The target was a tetratricopeptide repeat protein: MSEQTPGKLYDAAMKLKAEGNLEGCVDALKNILTIDPNHVQTHMALGVHQQKLGRFEEAIFHAKKVSELEPTDAFSFTQLSVIYQRCGKIFEAEEAMARAREIQGTPQRH

The starting antibody Fv, numbered sequentially along each chain: VH: QITLKESGPTLVKPTQTLTLTCTVSGFSLTDYLVNWIRQPPGKALEWLGVIWTRGFSDYNAAFMSRLTITKDNSKNQVVLTMNNMDPVDTATYYCARGPSVKKPPNFAYWGQGTLVTVSS VL: DIQMTQSPSSLSASVGDRVTITCKASQDRFPEVAWYQQKPGKAPKLLIYDDTKRATGVPDRFSGSGYGTDFTFTISSLQPEDIATYFCQQLDLLLITFGQGTKLEIK

Predicted structure:
């Protein structure tokens, strides 16, 4: 039996999502993290899918992990802001957006 | 009772600046985002921008060069300013309450809308 | 940018019929979808948010579903008061985009 890469396992997890099996998708994504705990794409997907399942604390954990793994990428903070917003954490969403703007060099208004 | 109300209706000549005031009641601007959305006659809704609880605004890129959204928390007012109006900007303009710091996000509360006509 | 393509643009159905309206996002950037009802001269009314959740006071005949890029809004048994235009709306990275609308008429 050949070993599967995180990328191939991710594609299989996304097939489960496409079939409407969101719980199975989440379980498959978690399994990827047992092989590569810092797989950014997997943390990104878990942030969204756990949010859609109403597991807001887990969703936020994974979205924050993306920004920790890619701290100079403005997109990681924009996505963190979206997850905070969807979880009802508007002040934290504002802070994440301020960090994204700072990385992009866009001036903030006060 | 939660309400939002846009000023107007307004007639504006081409090249002039539009100013609309959204007056809110029943909630605090320190707790909720407020969006501006418009709808040209017979056409789809267009998102214009949002003002955050701490006063920073984000805009649709298509309008960013001529659009400013500000607010006064103590007066319960959110103000839209749009420069260089053109007949294509004729639309009904709405303010809507965005996501809450304390409640699930939704756009359940809209103003009644105000007609802005841009013509010579 | 994410485009939302809504279909059909208009629809005529009878009281009691099941009505289905779809929206398709041009990319799967994890959109969150809401559905609105708009009657002439009125502001939009939120029916469905977070893909599937009914807003307060919205009858059970209205439902939403979908994953990825394909989202569906359903009226299980059409009523006379459901004459309106229906819009989908998505939020993607603070960009809010609306569908073109579906005008629903009852025969």
């Amino acid at each position: 039996m050949s070993e599967q890469t995180p990328g191939k396992l991710y594609d299989a997890a996304m097939k489960l999502k496409a079939e409407g099996n969101l719980e199975g998708c989440v379980d498959a994504l978690k399994n990827i993290l047992t092989i590569d705990p810092n797989h950014v794409q997997t943390h990104m997907a878990l942030g969204v899918h756990q949010q859609k399942l109403g597991r807001f604390e887990e969703a936020i954990f994974h979205a924050k992990k993306v920004s920790e793994l890619e701290p100079t990428d403005a997109f990681s903070f924009t996505q963190l802001s979206v997850i905070y917003q969807r979880c009802g954490k508007i002040f934290e969403a504002e802070e994440a957006m301020a960090r994204a703007r700072e990385i992009q060099g866009t001036p903030q208004r006060h | 009772q939660i309400t939002l109300k846009e000023s107007g209706p307004t007639l504006v000549k081409p090249t002039q600046t539009l100013t609309l005031t959204c007056t809110v009641s029943g909630f605090s601007l320190t707790d909720y985002l407020v969006n501006w959305i418009r709808q040209p006659p017979g056409k789809a809704l267009e998102w214009l921008g949002v003002i955050w609880t701490r006063g920073f605004s984000d805009y649709n890129a298509a309008f960013m060069s001529r659009l400013t959204i500000t607010k006064d928390n103590s007066k319960n007012q959110v103000v839209l300013t749009m420069n260089n109006m053109d007949p294509v900007d004729t639309a009904t303009y709405y303010c809507a309450r965005g996501p809450s710091v304390k409640k699930p996000p939704n756009f359940a509360y809209w103003g009644q809308g105000t007609l802005v006509t841009v013509s010579s | 940018d994410i485009q939302m393509t809504q279909s059909p643009s208009s629809l005529s159905a009878s009281v009691g019929d099941r009505v289905t309206i779809t929206c398709k996002a041009s990319q799967d950037r994890f959109p969150e979808v809401a559905w609105y009802q708009q009657k002439p001269g009125k502001a939009p009314k939120l029916l469905i948010y977070d893909d599937t959740k009914r807003a307060t006071g919205v009858p059970d005949r209205f439902s939403g579903s979908g994953y990825g890029t394909d989202f569906t809004f359903t009226i299980s048994s059409l009523q006379p008061e459901d004459i309106a235009t229906y819009f989908c709306q998505q939020l993607d990275l603070l960009l809010i985009t609306f569908g073109q609308g579906t005008k629903l008429e009852i025969k």

All structures and effects on binding were predicted by computer rather than measured.

## Mutant 1: light L93I

The complex bearing light L93I was likely no different in strength from the starting one. In CDR-L3, leucine had rested against target F75 and T78, while isoleucine touched T78 and V82, apparently an even trade of nonpolar partners. Heavy V101 lost contact with target I90. The starting design was kept.

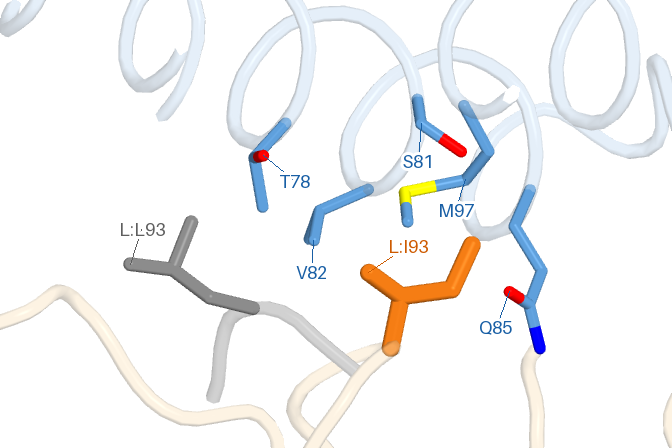
Light L93I near target T78, V82 and M97, with the old binder laid onto the new pose (old side chain gray, new orange, target residues blue). Dashes in these pictures mark polar contacts in a single prediction; only those that persist from model to model count as bonds in the text.

## Mutant 2: light L91W

Given light L91W, predicted binding stayed level. This CDR-L3 position kept its backbone hydrogen bond to target R86, and the large ring added contact with V82, Q85 and R86. Light L94 lost target M97, however, which may have offset the gains. The substitution was set aside.

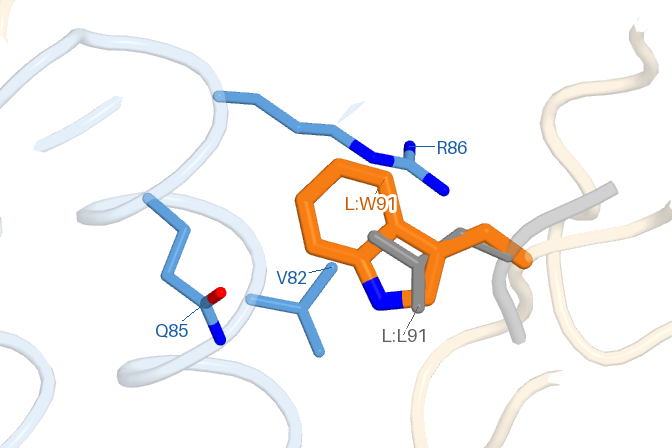
Light L91W beside target V82, Q85 and R86.

## Mutant 3: heavy L33W

When introduced into CDR-H1, heavy L33W had no predicted effect on binding. Leucine had touched target I90; tryptophan also reached Q85 and hydrogen-bonded to E94. Heavy W52 lost target A93 and heavy F56 lost target R101, so the added bulk seemed mainly to redistribute contact. Leucine stayed.

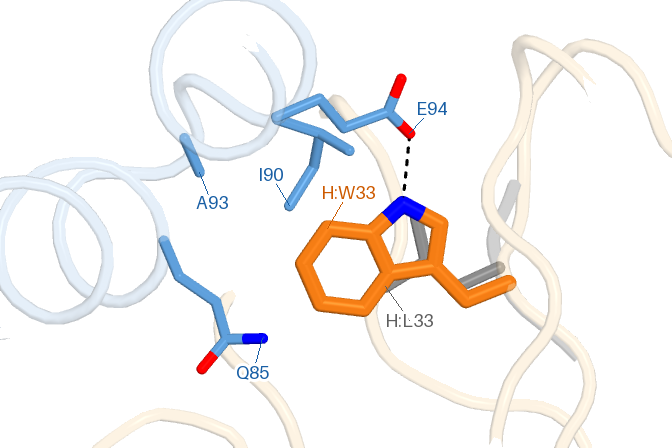
Heavy L33W among target Q85, I90, A93 and E94.

## Mutant 4: heavy P105W and light E32Q

Introducing heavy P105W and light E32Q left the computed affinity about the same, and neither was kept. In CDR-H3, tryptophan lay against target Q85, which proline had only grazed. In CDR-L1, neutral glutamine still touched target R86 but gave up the glutamate's salt bridge. A gain and a loss may have cancelled.

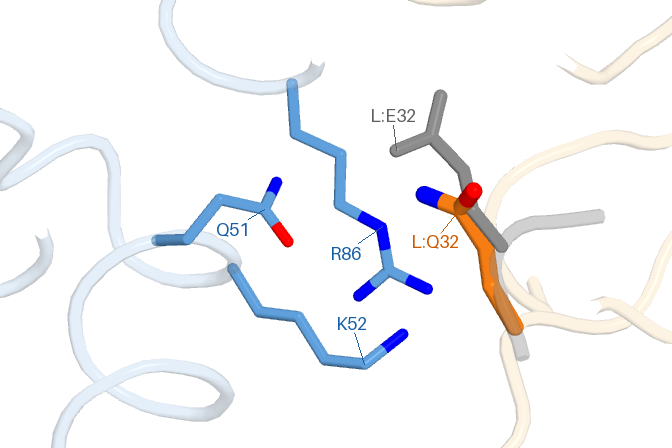
Light E32Q with target Q51, K52 and R86.

## Mutant 5: light L94R

With light L94R, the complex was likely no tighter or looser than with the best design so far. Arginine preserved this CDR-L3 position's contact with target M97 but brought a positive charge close to target R101, and heavy W52 lost M97. Neither drawback had an evident cost, but leucine was retained.

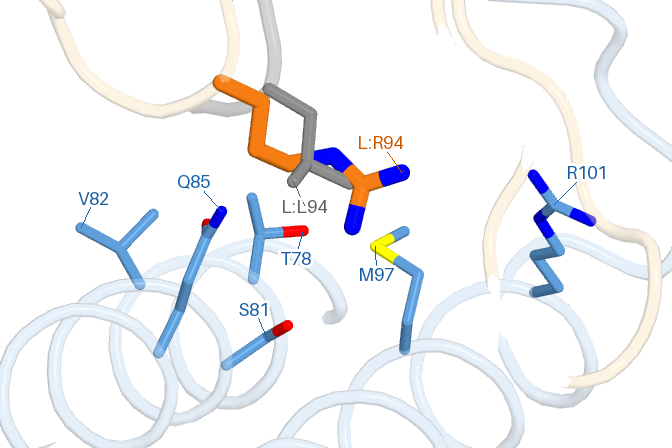
Light L94R near target V82, Q85, M97 and R101.

## Mutant 6: heavy Y59E

Modelled binding held steady with heavy Y59E. The CDR-H2 tyrosine had hardly reached target R109, whereas glutamate formed a salt bridge with it. Light Y67 also gained contact with target K17 and H49. R109 lay in a loop near the chain's end, where mobility may make an ion pair worth little. The substitution was dropped.

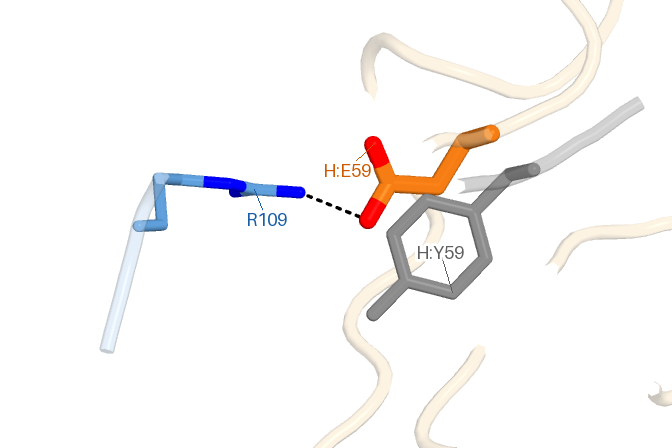
Heavy Y59E and target R109.

## Mutant 7: light D51E

Placed in CDR-L2, light D51E made no appreciable difference to predicted binding. Both acids formed a salt bridge with target K52, so the longer side chain seemed to offer nothing new. Heavy F56 slipped away from target R101. Aspartate remained.

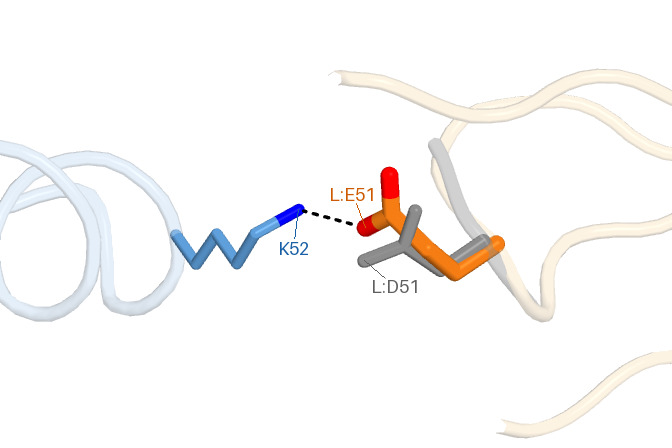
Light D51E beside target K52, with the old binder overlaid on the new pose.

## Mutant 8: heavy S100M and light L94M

Introducing heavy S100M and light L94M maintained the expected affinity. In CDR-H3, methionine only skimmed the target near I90, as serine had. The light-chain methionine kept target M97 and extended to V82 and Q85, while heavy V101 lost target I90. The pair brought no net benefit and was not carried forward.

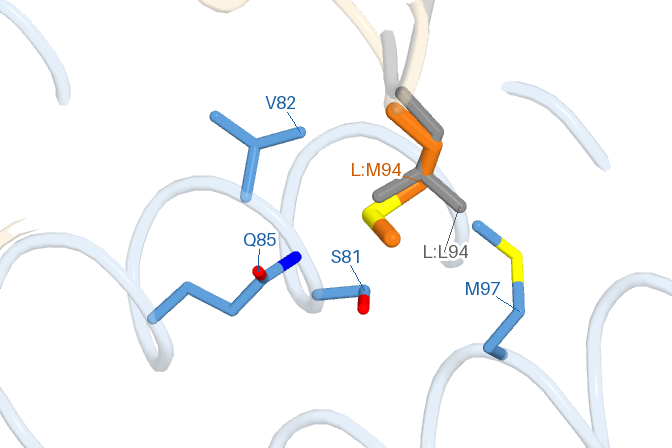
Light L94M among target S81, V82, Q85 and M97.

## Mutant 9: heavy F56Y

The complex bearing heavy F56Y was likely about as tight as that of the best design so far. In CDR-H2, phenylalanine had lain against target R101 and Q108, and tyrosine met Q108 and H110 instead. The hydroxyl apparently just changed the ring's partners, and it was not adopted.

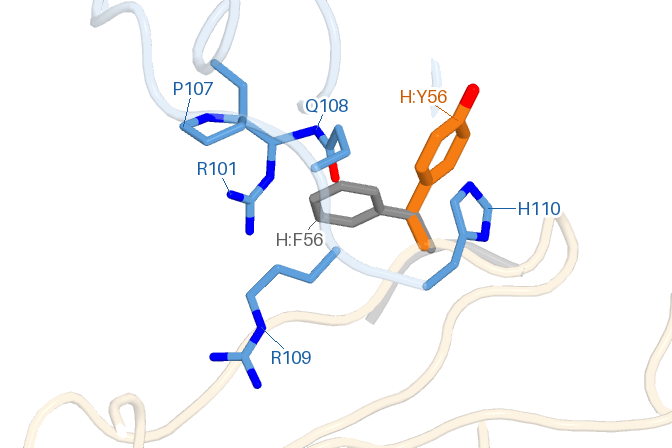
Heavy F56Y near target R101, Q108 and H110.

## Mutant 10: light P31D

Given light P31D, computed binding remained level. The CDR-L1 proline's backbone hydrogen bond to target K52 gave way to a salt bridge between aspartate and target K17, seemingly a polar contact of similar worth. The starting sequence was still the best design so far.

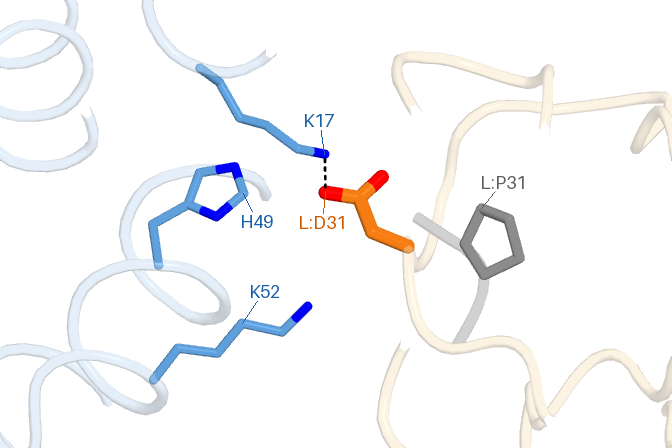
Light P31D with target K17, H49 and K52, the old binder superimposed on the new pose.

## Mutant 11: heavy F56G

When introduced into the binder, heavy F56G improved predicted binding. The ring's contacts with target R101 and Q108 disappeared, and glycine only brushed E94 and R101, so direct contacts did not explain the gain. Since the two aromatic residues had performed alike, removing bulk or freeing the backbone may have let CDR-H2 settle more comfortably. This mutant became the best design so far.

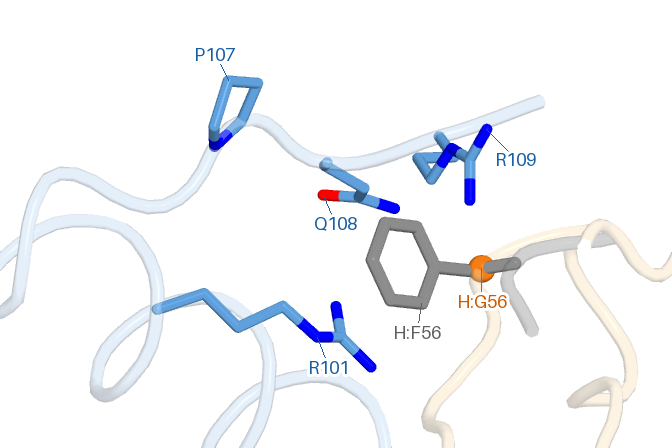
Heavy F56G near target R101, P107, Q108 and R109.

## Mutant 12: heavy Y59F

Adding heavy Y59F to the F56G design kept its predicted affinity. Tyrosine had no stable target contact in this background, while phenylalanine leaned against target R109. As with glutamate earlier, reaching R109 from here brought no evident benefit, and tyrosine stayed.

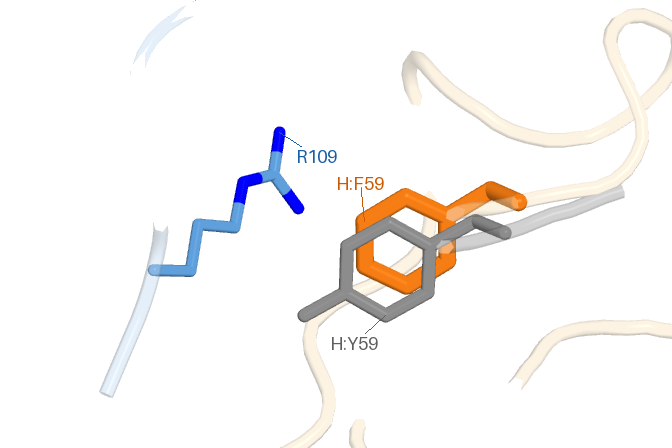
Heavy Y59F and target R109.

## Mutant 13: light L94I

With light L94I, the complex was likely no different in strength from that of the best design so far. The branched side chain exchanged target M97 for F75. Light L93 gained target V82, and heavy M64 made a backbone hydrogen bond to target R109. Light position 94 appeared permissive, having now tolerated arginine, methionine and isoleucine, and was left as leucine.

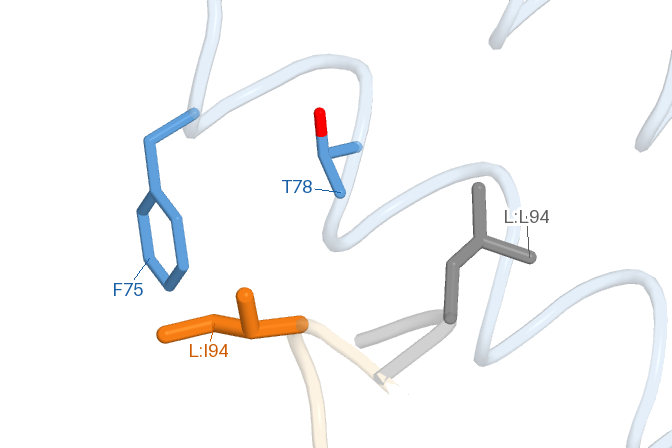
Light L94I beside target F75 and T78, with the old binder laid onto the new pose.

## Mutant 14: heavy K103Y and light L93G

Predicted binding stayed level with heavy K103Y and light L93G. The CDR-H3 lysine had grazed target Q85, R86 and G88, and tyrosine only skimmed Q85. Glycine gave up the leucine's contact with target T78 and Q79. Polar contacts also rearranged: light D50 gained a salt bridge to target K52, while light D28 lost its bridge to target K17. The effects of the two substitutions could not be separated, and the pair was set aside.

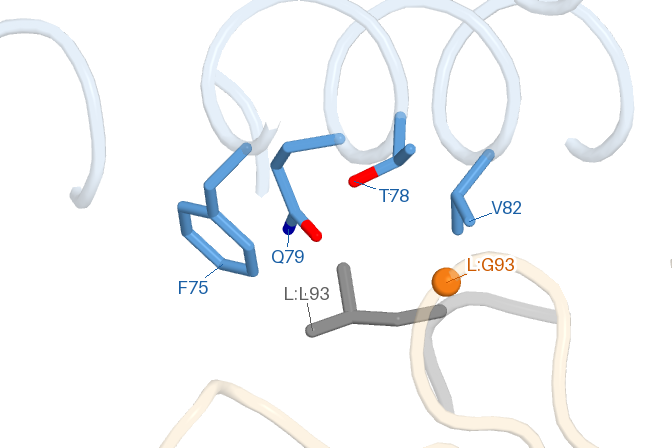
Light L93G near target F75, T78, Q79 and V82.

## Mutant 15: heavy R54I and G55E

Introduced together into CDR-H2, heavy R54I and G55E impaired predicted binding. Arginine had lain against target E94 and hydrogen-bonded to it through the backbone; isoleucine touched I90 instead. Heavy position 55 remained at the fringe of E94, now with a like charge. The pose shifted, heavy T53 lost its hydrogen bonds to E94, and heavy L33 lost I90. Disruption around E94 probably caused the decline, though neither substitution could be blamed alone. Both were rejected.

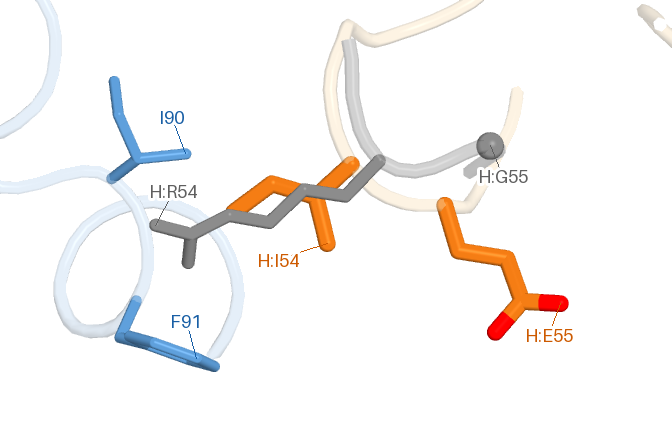
Heavy R54I and G55E near target I90 and F91, with the old binder overlaid on the new pose.

## Mutant 16: heavy S57A and P105H

Introducing heavy S57A and P105H raised the computed affinity. In CDR-H2, serine had scarcely met target R101, whereas alanine made a backbone hydrogen bond to it. In CDR-H3, histidine rested against target Q85 and hydrogen-bonded to it, where proline had made no lasting contact. Heavy W52 also gained target I90, and heavy R54 formed a salt bridge with target E95. Either substitution or both could have been responsible, and both joined F56G in the best design so far.

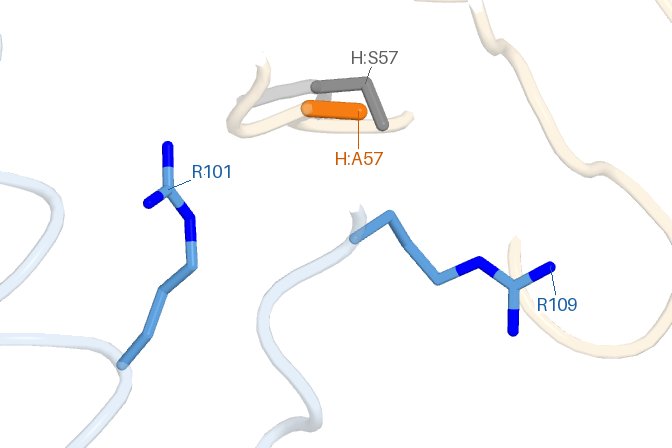
Heavy S57A with target R101 and R109.

## Mutant 17: heavy K103Y

The complex bearing heavy K103Y was likely tighter than that of the best design so far. Lysine had hydrogen-bonded to the backbone of target R86, while tyrosine lay against that residue. A neutral aromatic ring plausibly suited the arginine better than another positive charge did. Neighbouring heavy K102 gained contact and a backbone hydrogen bond with R86, and heavy T68 bonded to target R109. In exchange, the hydrogen bonds from heavy H105 to target Q85 and from light F30 to R86 were lost, as was the contact of heavy P104 with target I90.

The substitution was kept. Its level showing in mutant 14 may have reflected the accompanying light L93G or the absence of heavy S57A and P105H.

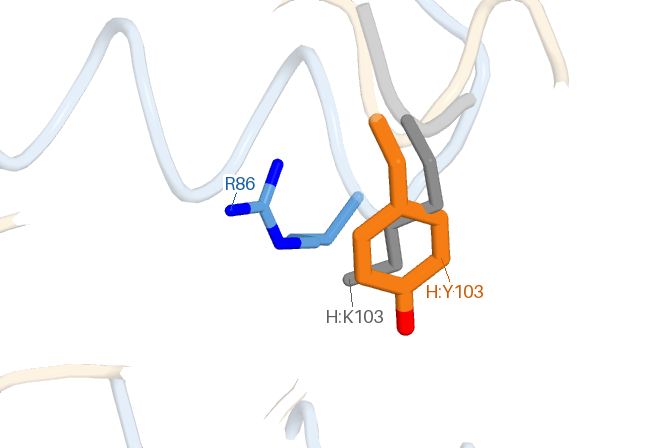
Heavy K103Y beside target R86, with the old binder superimposed on the new pose.

## The final design

The best design overall carried heavy F56G, S57A, K103Y and P105H with an unchanged light chain. It was predicted to bind far better than the starting design, and its interface was modelled with confidence.

Final sequence: VH: QITLKESGPTLVKPTQTLTLTCTVSGFSLTDYLVNWIRQPPGKALEWLGVIWTRGGADYNAAFMSRLTITKDNSKNQVVLTMNNMDPVDTATYYCARGPSVKYPHNFAYWGQGTLVTVSS VL: DIQMTQSPSSLSASVGDRVTITCKASQDRFPEVAWYQQKPGKAPKLLIYDDTKRATGVPDRFSGSGYGTDFTFTISSLQPEDIATYFCQQLDLLLITFGQGTKLEIK

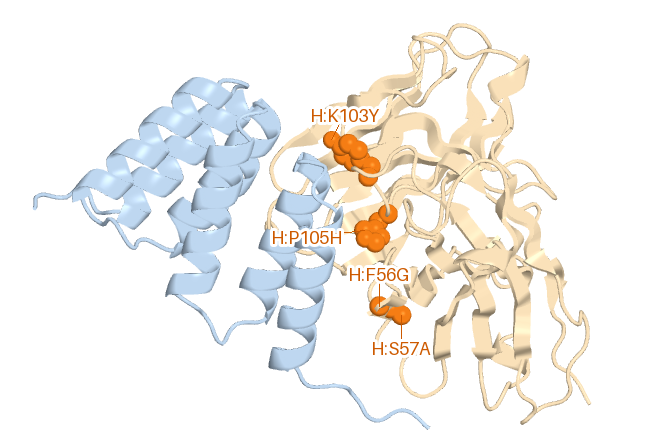
The whole final complex, with the target pale blue, the binder pale orange and the side chains that differ from the start as orange spheres.

## What the predictions favored

The predictions favored a CDR-H2 fitted closely to the target's helical surface around E94 and R101. Heavy W52 supplied a broad aromatic face for target Q85, I90, A93, E94 and M97, with nonpolar heavy L33 also on I90. Heavy T53 and the backbones of heavy R54 and G56 hydrogen-bonded to E94, while the heavy A57 backbone and acidic heavy D58 held R101. Glycine was preferred to either aromatic residue tried at heavy 56.

In CDR-H3, the favored arrangement put tyrosine at heavy 103 against target R86, flanked by heavy K102 on R86 and G88 and heavy P104 on Q85. Histidine at heavy 105 was supported only together with alanine at heavy 57, and its hydrogen bond did not persist in the final model.

The light chain offered acids to the target's basic residues, with light E32 pairing with target K52 and R86, and light D50 with K52. It also provided nonpolar side chains: light F30 against target A45, V48 and H49, and light L93 and L94 across target F75, T78, Q79 and M97. CDR-L3 tolerated varied side chains without any predicted gain.

The main thing to avoid was disturbing the hydrogen bonds to target E94, as happened when isoleucine at heavy 54 was combined with an acid at heavy 55. Tryptophan at heavy 33 or light 91, and reaching for target R109 from heavy 59, made new contacts but did not improve predicted binding.